Designing an antibody Fv against Gar1

A lysine projecting from a helical stretch is the most distinctive residue of this site on the H/ACA RNA-protein complex protein Gar1 from Methanosarcinales. Around it lie other lysines, arginines and a few hydrophobic loop residues. All structures and binding outcomes here are computed predictions, and none comes from an assay.

Target sequence: MKRLGTVLHVIHNGILIVRCEGRMKGTWLNSVVLSEELIRLGRVVDIFGPVSRPYCSIKPFKGSKPRIHKLKDRMVYIK

Starting design: VH: EVQLVESGGGLVQPGGSLRLSCAASGFTFSDSEMDWVRQAPGKGLEWVADVDLLINFLIYNQRFKGRFTLSVDRSKNTLYLQMNSLRAEDTAVYYCARLDKKISQLAYWGQGTLVTVSS VL: DIQMTQSPSSLSASVGDRVTITCKASQDIWDFLAWYQQKPGKAPKLLIYSADKLQTGVPSRFSGSGSGTDFTLTISSLQPEDFATYYCQQNVDDLLTFGQGTKVEIK

Backbone model:
Amino acid sequence: MKRLGTVLHVIHNGILIVRCEGRMKGTWLNSVVLSEELIRLGRVVDIFGPVSRPYCSIKPFKGSKPRIHKLKDRMVYIK
Amino acid sequence: EVQLVESGGGLVQPGGSLRLSCAASGFTFSDSEMDWVRQAPGKGLEWVADVDLLINFLIYNQRFKGRFTLSVDRSKNTLYLQMNSLRAEDTAVYYCARLDKKISQLAYWGQGTLVTVSS
Amino acid sequence: DIQMTQSPSSLSASVGDRVTITCKASQDIWDFLAWYQQKPGKAPKLLIYSADKLQTGVPSRFSGSGSGTDFTLTISSLQPEDFATYYCQQNVDDLLTFGQGTKVEIK
């Protein structure tokens, strides 16, 4: 399990925006994103911004949608 | 009042095609997440597909890969399930359901429409 | 896929009995578990969400418990209208799966 980055905010359509900790990796796309508690949050659906410190868009899984607003400033993980 | 009305069920031969409709009213259709769930006679519930209309994101149960597709007519507040290459095991009541976003569960269901695949 | 296994497949009980139905997930689903009731010829009705939270309009004799992989639906005092089939369902990811159902019959 690897650190992906910190949740910045949720945009109006329910997508989580994560500020990633490392250089952009194409293998992040479609990866399952986990909370600190190892809850399956969603999948990476887009990667954008600088290659050295990118942003990831996370599409939440159905069960996580009511809880995503509590994730602001929290670390999230992949694998 | 939330209402979901399925239609388009009926008798079809194996290998045939059928399009189911789910007419929706009593809520903002374009912001909704909706599902198709089926139930074969005497059997349990089986999830078929999901659409999140706010972001146009569709998810299919892989068991039906390539045979079932969702489409939407937003002007008619109607969700469709196009079913192709039908088999006897596709015989079921097909339900349309709407997600309650606050709890992320299927809280609103239609009455279902029966599809029978038989010679 | 996350498989959901219910026990028992069916049971017979009398009005007033305490009924317990179990549901086991093939992997950790935390509390992302719902219970549905279905009567013949009708659509399923949501009873419990988030493993232990009662849906609006559902009688308080229904309760849910559990987390992780093992979950229980309890009916504290069975009523005539509670004879139905009950399904558990996980939504931890977008690939929804239901248990095979538990039929509760009159003894």

Numbering is sequential along each chain. Binder residues are marked heavy or light, and the rest belong to the target. At the start, target Lys62 forms salt bridges with heavy Glu33, heavy Asp35 and heavy Asp50, while heavy Leu99 and light Leu96 flank it. Each step edits the parent, meaning the best design so far.

Step 1 is heavy F57S, in CDR-H2, where the phenylalanine rests against target Lys59. For this variant, predicted affinity improves, and it becomes the parent. The serine hydrogen-bonds to Lys59, whose charged tip probably suits a hydroxyl better than a ring.

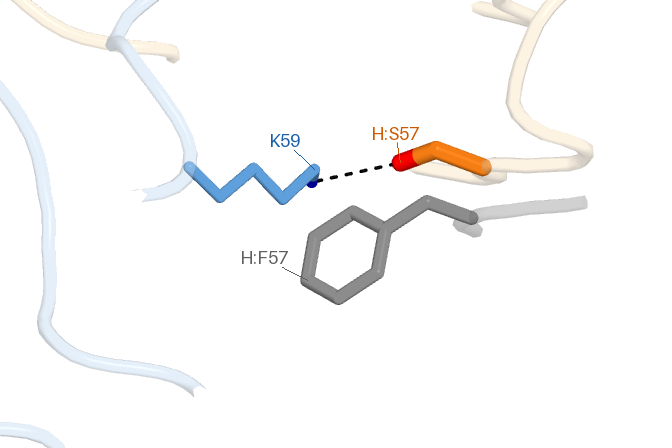
Heavy F57S beside target Lys59, with the old side chain gray, the new one orange and target residues blue. Here and below, any dashes link polar atoms that lie close in one sampled model; the text follows the consensus of the predictions, so the two can differ.

Step 2 is heavy L99R + light N91H + light D93G. The leucine lies against target Lys62, the asparagine shares a backbone hydrogen bond with Gly63, and the aspartate pairs with Arg40 and touches Phe61. Modelled binding suffers badly, and the parent stays. No reliable pose emerges. An arginine beside Lys62 could repel it, but the edits cannot be judged separately.

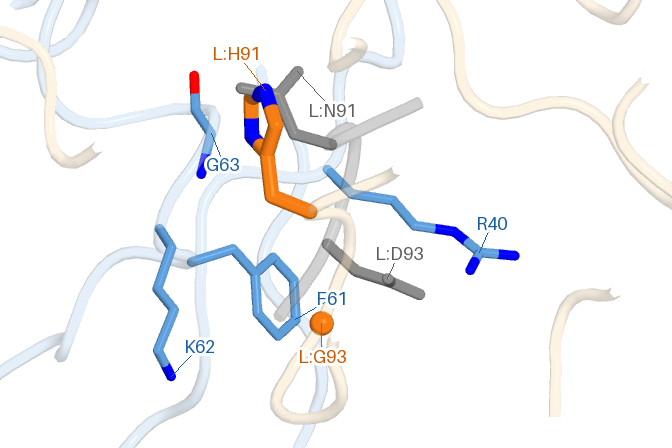
Light D93G + light N91H with target Arg40, Phe61, Lys62 and Gly63.

Step 3, light D93L, changes only that CDR-L3 aspartate next to Arg40 and Phe61. The sequence containing it is predicted to bind about as tightly as the parent, which is retained. Leucine lies against both target residues, so nonpolar contact may offset the lost salt bridge.

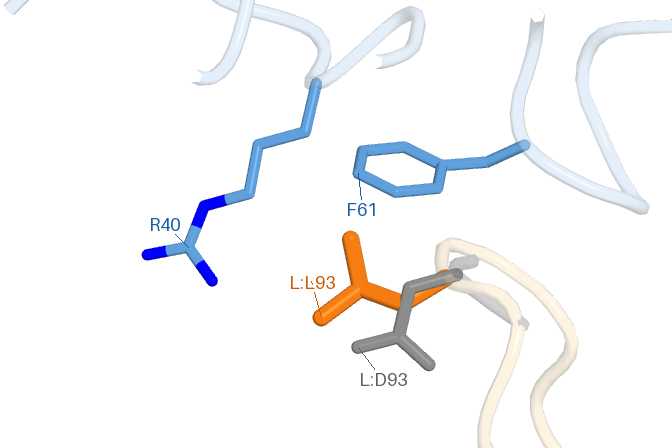
Light D93L with target Arg40 and Phe61.

Step 4 is light V92S, at a CDR-L3 valine that only grazes target Arg40 and Phe61. Computed affinity shows an improvement over the parent, and the edit is kept. Serine hydrogen-bonds to Arg40, likely giving it a more suitable polar neighbour. Nearby, light Asp28 gains a backbone hydrogen bond with Arg40, and light Asp94 trades its bond to the Lys62 backbone for a salt bridge with Arg43. Light Asp93 loses its bridge to Arg40.

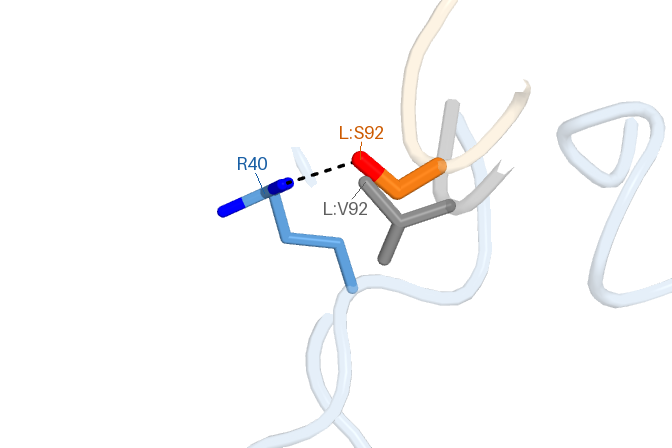
Light V92S with target Arg40.

Step 5 is light I29P, in CDR-L1, where the isoleucine hardly reaches target Arg40. The edit is predicted to weaken binding greatly and is dropped. The variant cannot be placed with confidence. Proline may distort the loop that presents light Trp30 and light Asp31 to the target.

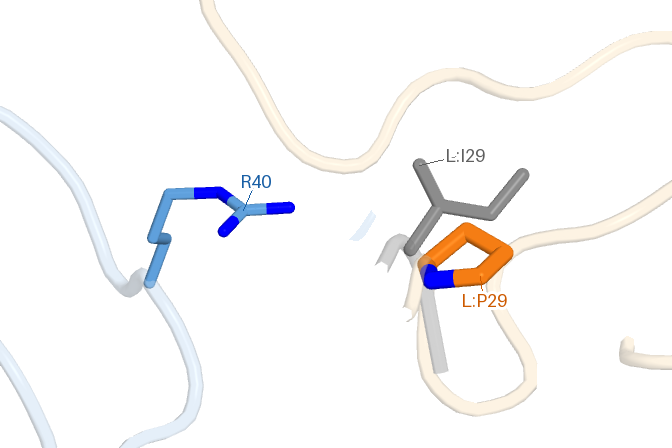
Light I29P with target Arg40.

Step 6 is light I29V + light D93E + light L96Y. The isoleucine skims target Arg40, the aspartate now just brushes Phe61 and Lys62, and the leucine sits against Lys62. For this variant, predicted affinity declines, so the parent stands. Valine remains marginal, glutamate meets Phe61, and tyrosine both touches and hydrogen-bonds to Lys62. These added contacts do not explain the decline.

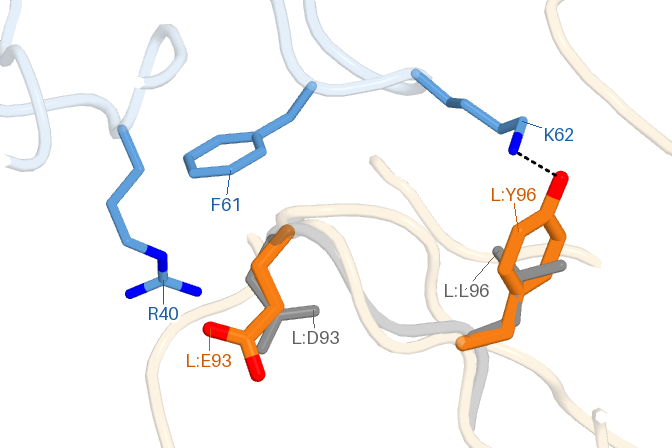
Light D93E + light L96Y with target Arg40, Phe61 and Lys62.

Step 7 is heavy L54Q, at a CDR-H2 leucine resting on target Asn13. Modelled binding is essentially unaffected, and the edit is not kept. Glutamine holds the same contact, suggesting that this position accepts polar and nonpolar side chains alike. A new hydrogen bond from light Gln27 to Arg40 brings no evident gain.

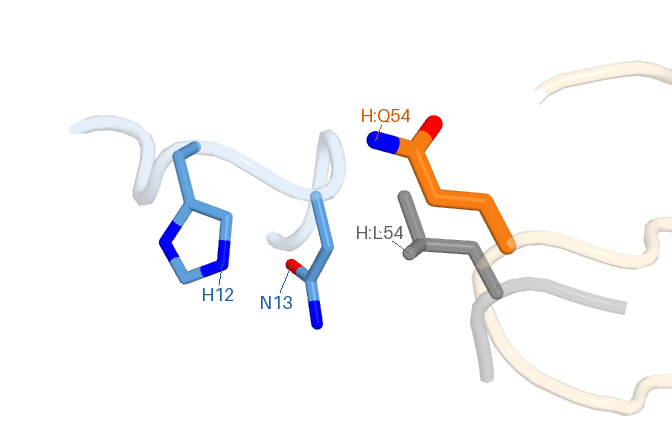
Heavy L54Q with target His12 and Asn13.

Step 8 is light D31P, at the CDR-L1 aspartate that pairs with target Arg67. This sequence is expected to bind far more loosely and is set aside. Proline touches Ile39 instead, and the bond from light Asp28 to Arg40 disappears, along with heavy-chain contacts to Asn13 and Lys59. Both the lost charge and a constrained backbone may contribute.

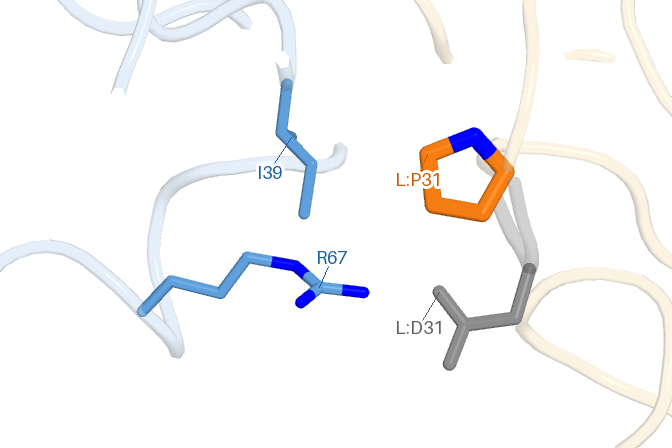
Light D31P with target Ile39 and Arg67.

Step 9, light S92D, replaces the serine that hydrogen-bonds to target Arg40. Computed affinity shows a steep decline from the parent, so serine stays. There is no trustworthy pose to explain why. Although an acid looks a natural partner for arginine, it may fit poorly or be repelled by light Asp93 and light Asp94.

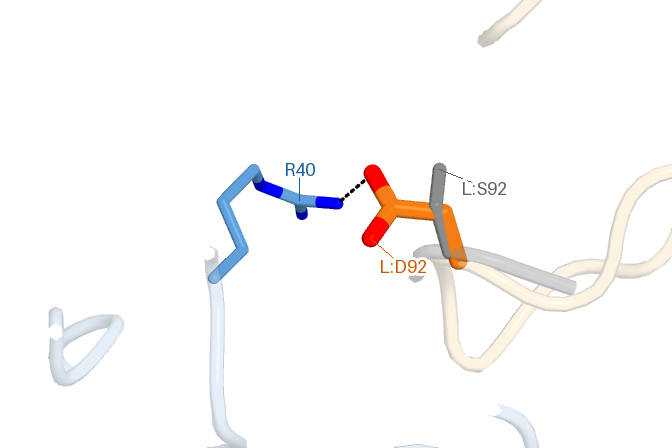
Light S92D with target Arg40.

Step 10 is heavy E33K, at the CDR-H1 glutamate bridging target Lys62 and Lys65. The edit is predicted to weaken binding sharply and is discarded. The pose is uncertain, but reversing the charge among target lysines most likely turns attraction into repulsion.

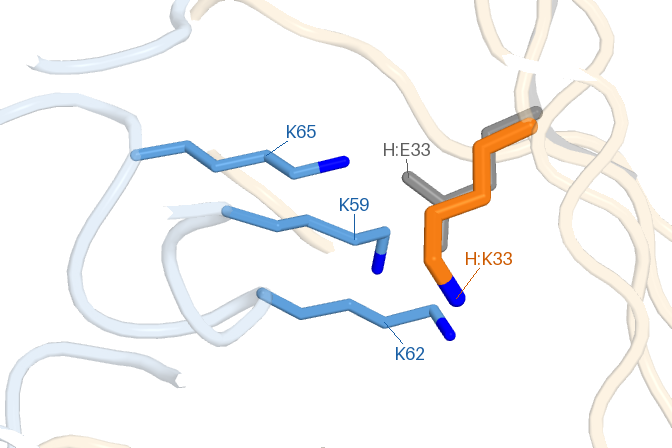
Heavy E33K laid onto the parent's pose, with target Lys59, Lys62 and Lys65.

Step 11 is heavy L99D + light W30R + light F32Y. The leucine flanks target Lys62, the tryptophan covers Ile39 and Arg40, and the phenylalanine contacts Ile39, Gly63 and Arg67. For this variant, predicted affinity falls steeply, and the parent remains. Aspartate gains a salt bridge to Lys62 and tyrosine a hydrogen bond to Ser64, but the new arginine touches only Ile39. Target Arg40 loses its bonds to light Asp28 and light Ser92. A positive charge beside Arg40 is a plausible cause, though it is not tested alone.

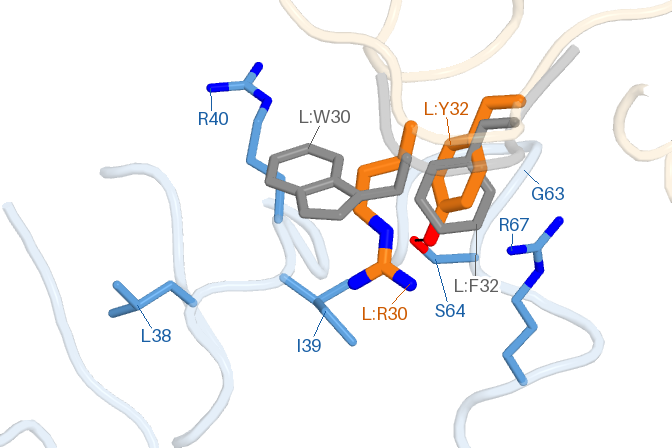
Light F32Y + light W30R with target Leu38, Ile39, Arg40, Gly63, Ser64 and Arg67.

Step 12 is heavy K102S + heavy S104G + light F32S. In CDR-H3, the lysine grazes target Pro66, while the serine touches Pro66 and hydrogen-bonds to the Lys62 backbone. The phenylalanine meets Ile39, Gly63 and Arg67. Modelled binding improves, and all three edits pass into the parent. The smaller residues make little contact beyond light Ser32 on Gly63. Heavy Glu33 and heavy Asp52 switch salt bridges from Lys65 to Lys59, and heavy Leu99 reaches Lys65. Less bulk may let the target helix settle differently, but no single edit can take the credit.

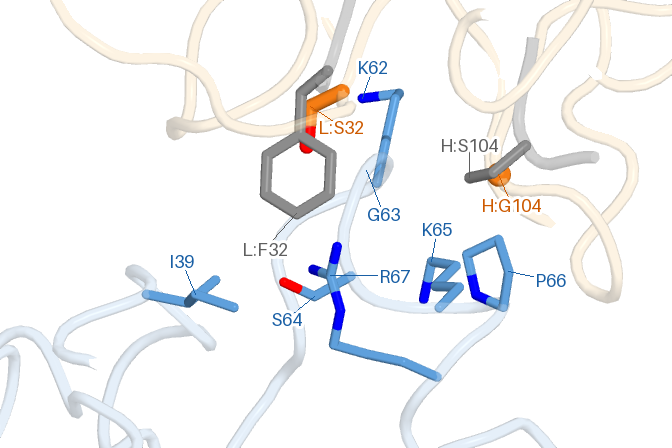
Light F32S + heavy S104G with target Ile39 and the stretch from Lys62 to Arg67.

Step 13 is heavy G104A, where glycine makes only faint contact with target Lys62, Gly63 and Lys65. The sequence containing alanine is predicted to bind more loosely, so glycine stays. The methyl group meets Pro66, heavy Glu33 returns to Lys65, and both it and heavy Asp52 lose their bridges to Lys59. Even a small side chain here seems to favor the earlier arrangement.

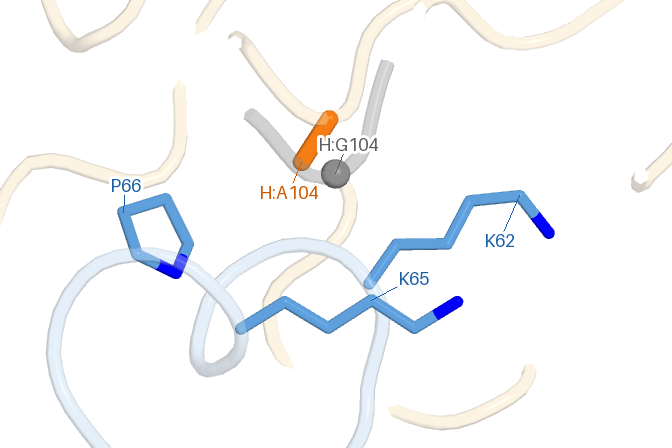
Heavy G104A with target Lys62, Lys65 and Pro66.

Step 14 is heavy I55A + heavy I103D + light W30Q. Heavy Ile55 leans on target Lys59, heavy Ile103 skims Lys62 and Pro66, and the tryptophan spans Leu38, Ile39 and Arg40. Computed affinity shows a large decline from the parent, which is retained. Alanine and aspartate scarcely reach the target, glutamine keeps only Ile39, and light Asp28 loses its bond to Arg40. Reduced hydrophobic contact is a likely reason, with each edit's share unknown.

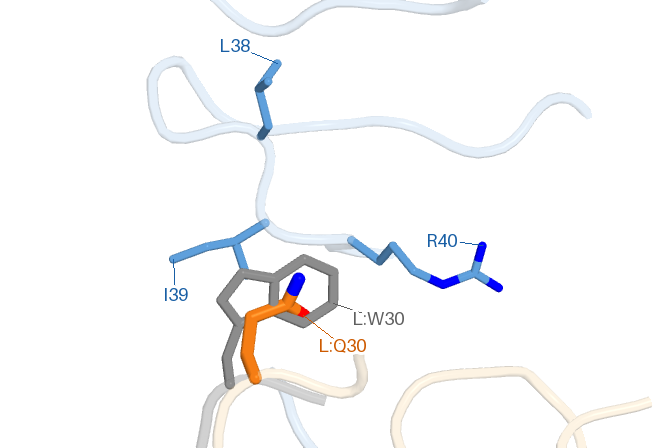
Light W30Q with target Leu38, Ile39 and Arg40.

Step 15 is light D93I, at an aspartate now only brushing target Arg40 and Phe61. The edit is predicted to strengthen binding and is carried forward. Isoleucine sits against Phe61, light Asn91 closes on Gly63, and heavy Glu33 exchanges Lys62 for Lys65. A hydrophobic side chain probably suits the Phe61 ring. Leucine may have gained nothing in step 3 because the aspartate then had a salt bridge to lose, or because its shape differs.

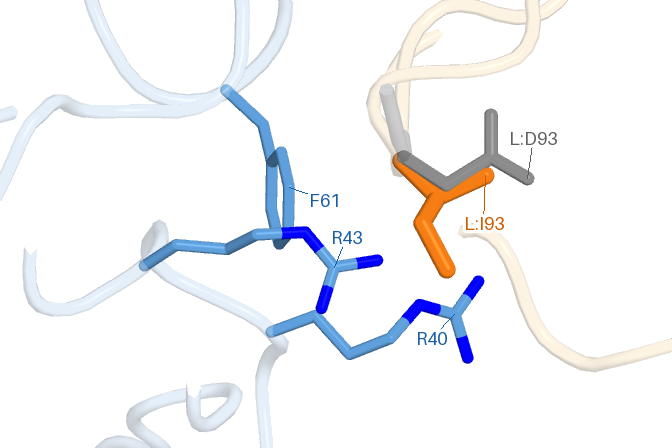
Light D93I with target Arg40, Arg43 and Phe61.

Step 16 is heavy I103Y, at a CDR-H3 isoleucine just within reach of target Pro66. For this variant, predicted affinity holds about steady, and the parent stays. Tyrosine rests on Pro66 and heavy Glu33 regains Lys62, but heavy Asp52 loses its bridge to Lys59 and light Trp30 leaves Leu38. The gains and losses may cancel.

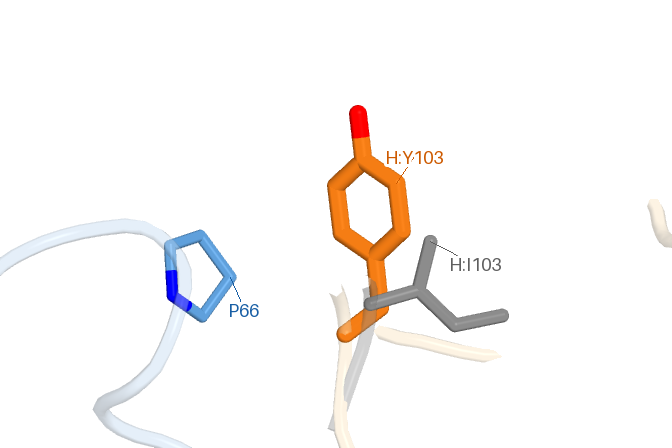
Heavy I103Y with target Pro66.

Step 17 is heavy D35Y, at a CDR-H1 aspartate paired with target Lys62. Modelled binding suffers severely, and the edit is dropped. Tyrosine hardly engages Lys62, and light Leu96 loses contact with it. Heavy Glu33 bridges to that lysine again, but apparently cannot make up for a bulky neutral ring in the acidic pocket.

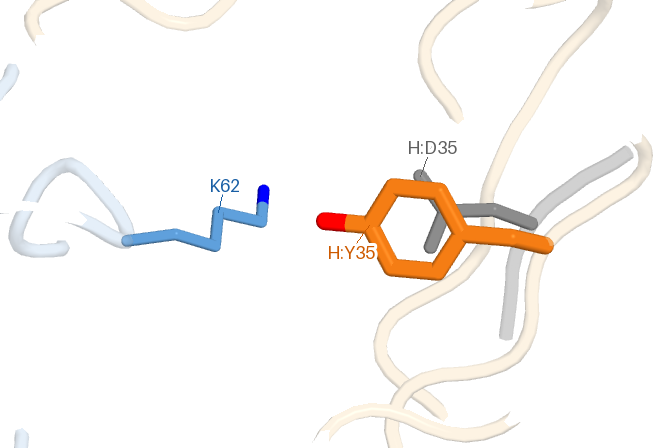
Heavy D35Y with target Lys62.

The best design is the one from step 15, carrying heavy F57S + K102S + S104G and light F32S + V92S + D93I. It is predicted to bind far better than the start, and its interface is modelled with confidence.

Final design: VH: EVQLVESGGGLVQPGGSLRLSCAASGFTFSDSEMDWVRQAPGKGLEWVADVDLLINSLIYNQRFKGRFTLSVDRSKNTLYLQMNSLRAEDTAVYYCARLDKSIGQLAYWGQGTLVTVSS VL: DIQMTQSPSSLSASVGDRVTITCKASQDIWDSLAWYQQKPGKAPKLLIYSADKLQTGVPSRFSGSGSGTDFTLTISSLQPEDFATYYCQQNSIDLLTFGQGTKVEIK

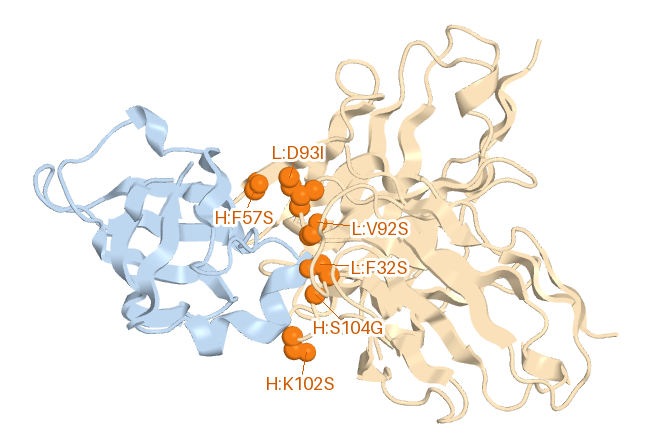
The whole final complex, with the target pale blue, the binder pale orange and side chains that differ from the start as orange spheres.

The predictions favor a binder that meets this basic surface with well-placed acids. Target Lys62 takes heavy Asp35 and heavy Asp50 as partners, with heavy Leu99 and light Leu96 alongside. Heavy Glu33 and heavy Asp52 serve the neighbouring lysines, light Asp31 pairs with Arg67, and light Asp94 with Arg43. Hydrophobic side chains are favored at light 30, where tryptophan covers Leu38 through Arg40, and at light 93, where isoleucine meets Phe61. Small residues do best elsewhere: serine at heavy 57 and light 92, and glycine at heavy 104 beside the target helix. Heavy 54 and heavy 103 each tolerate a substitution. The predictions argue against positive charge facing the target's lysines and arginines, bulk in the Lys62 pocket, proline at light 29 or 31, and aspartate at light 92, even with an arginine close by.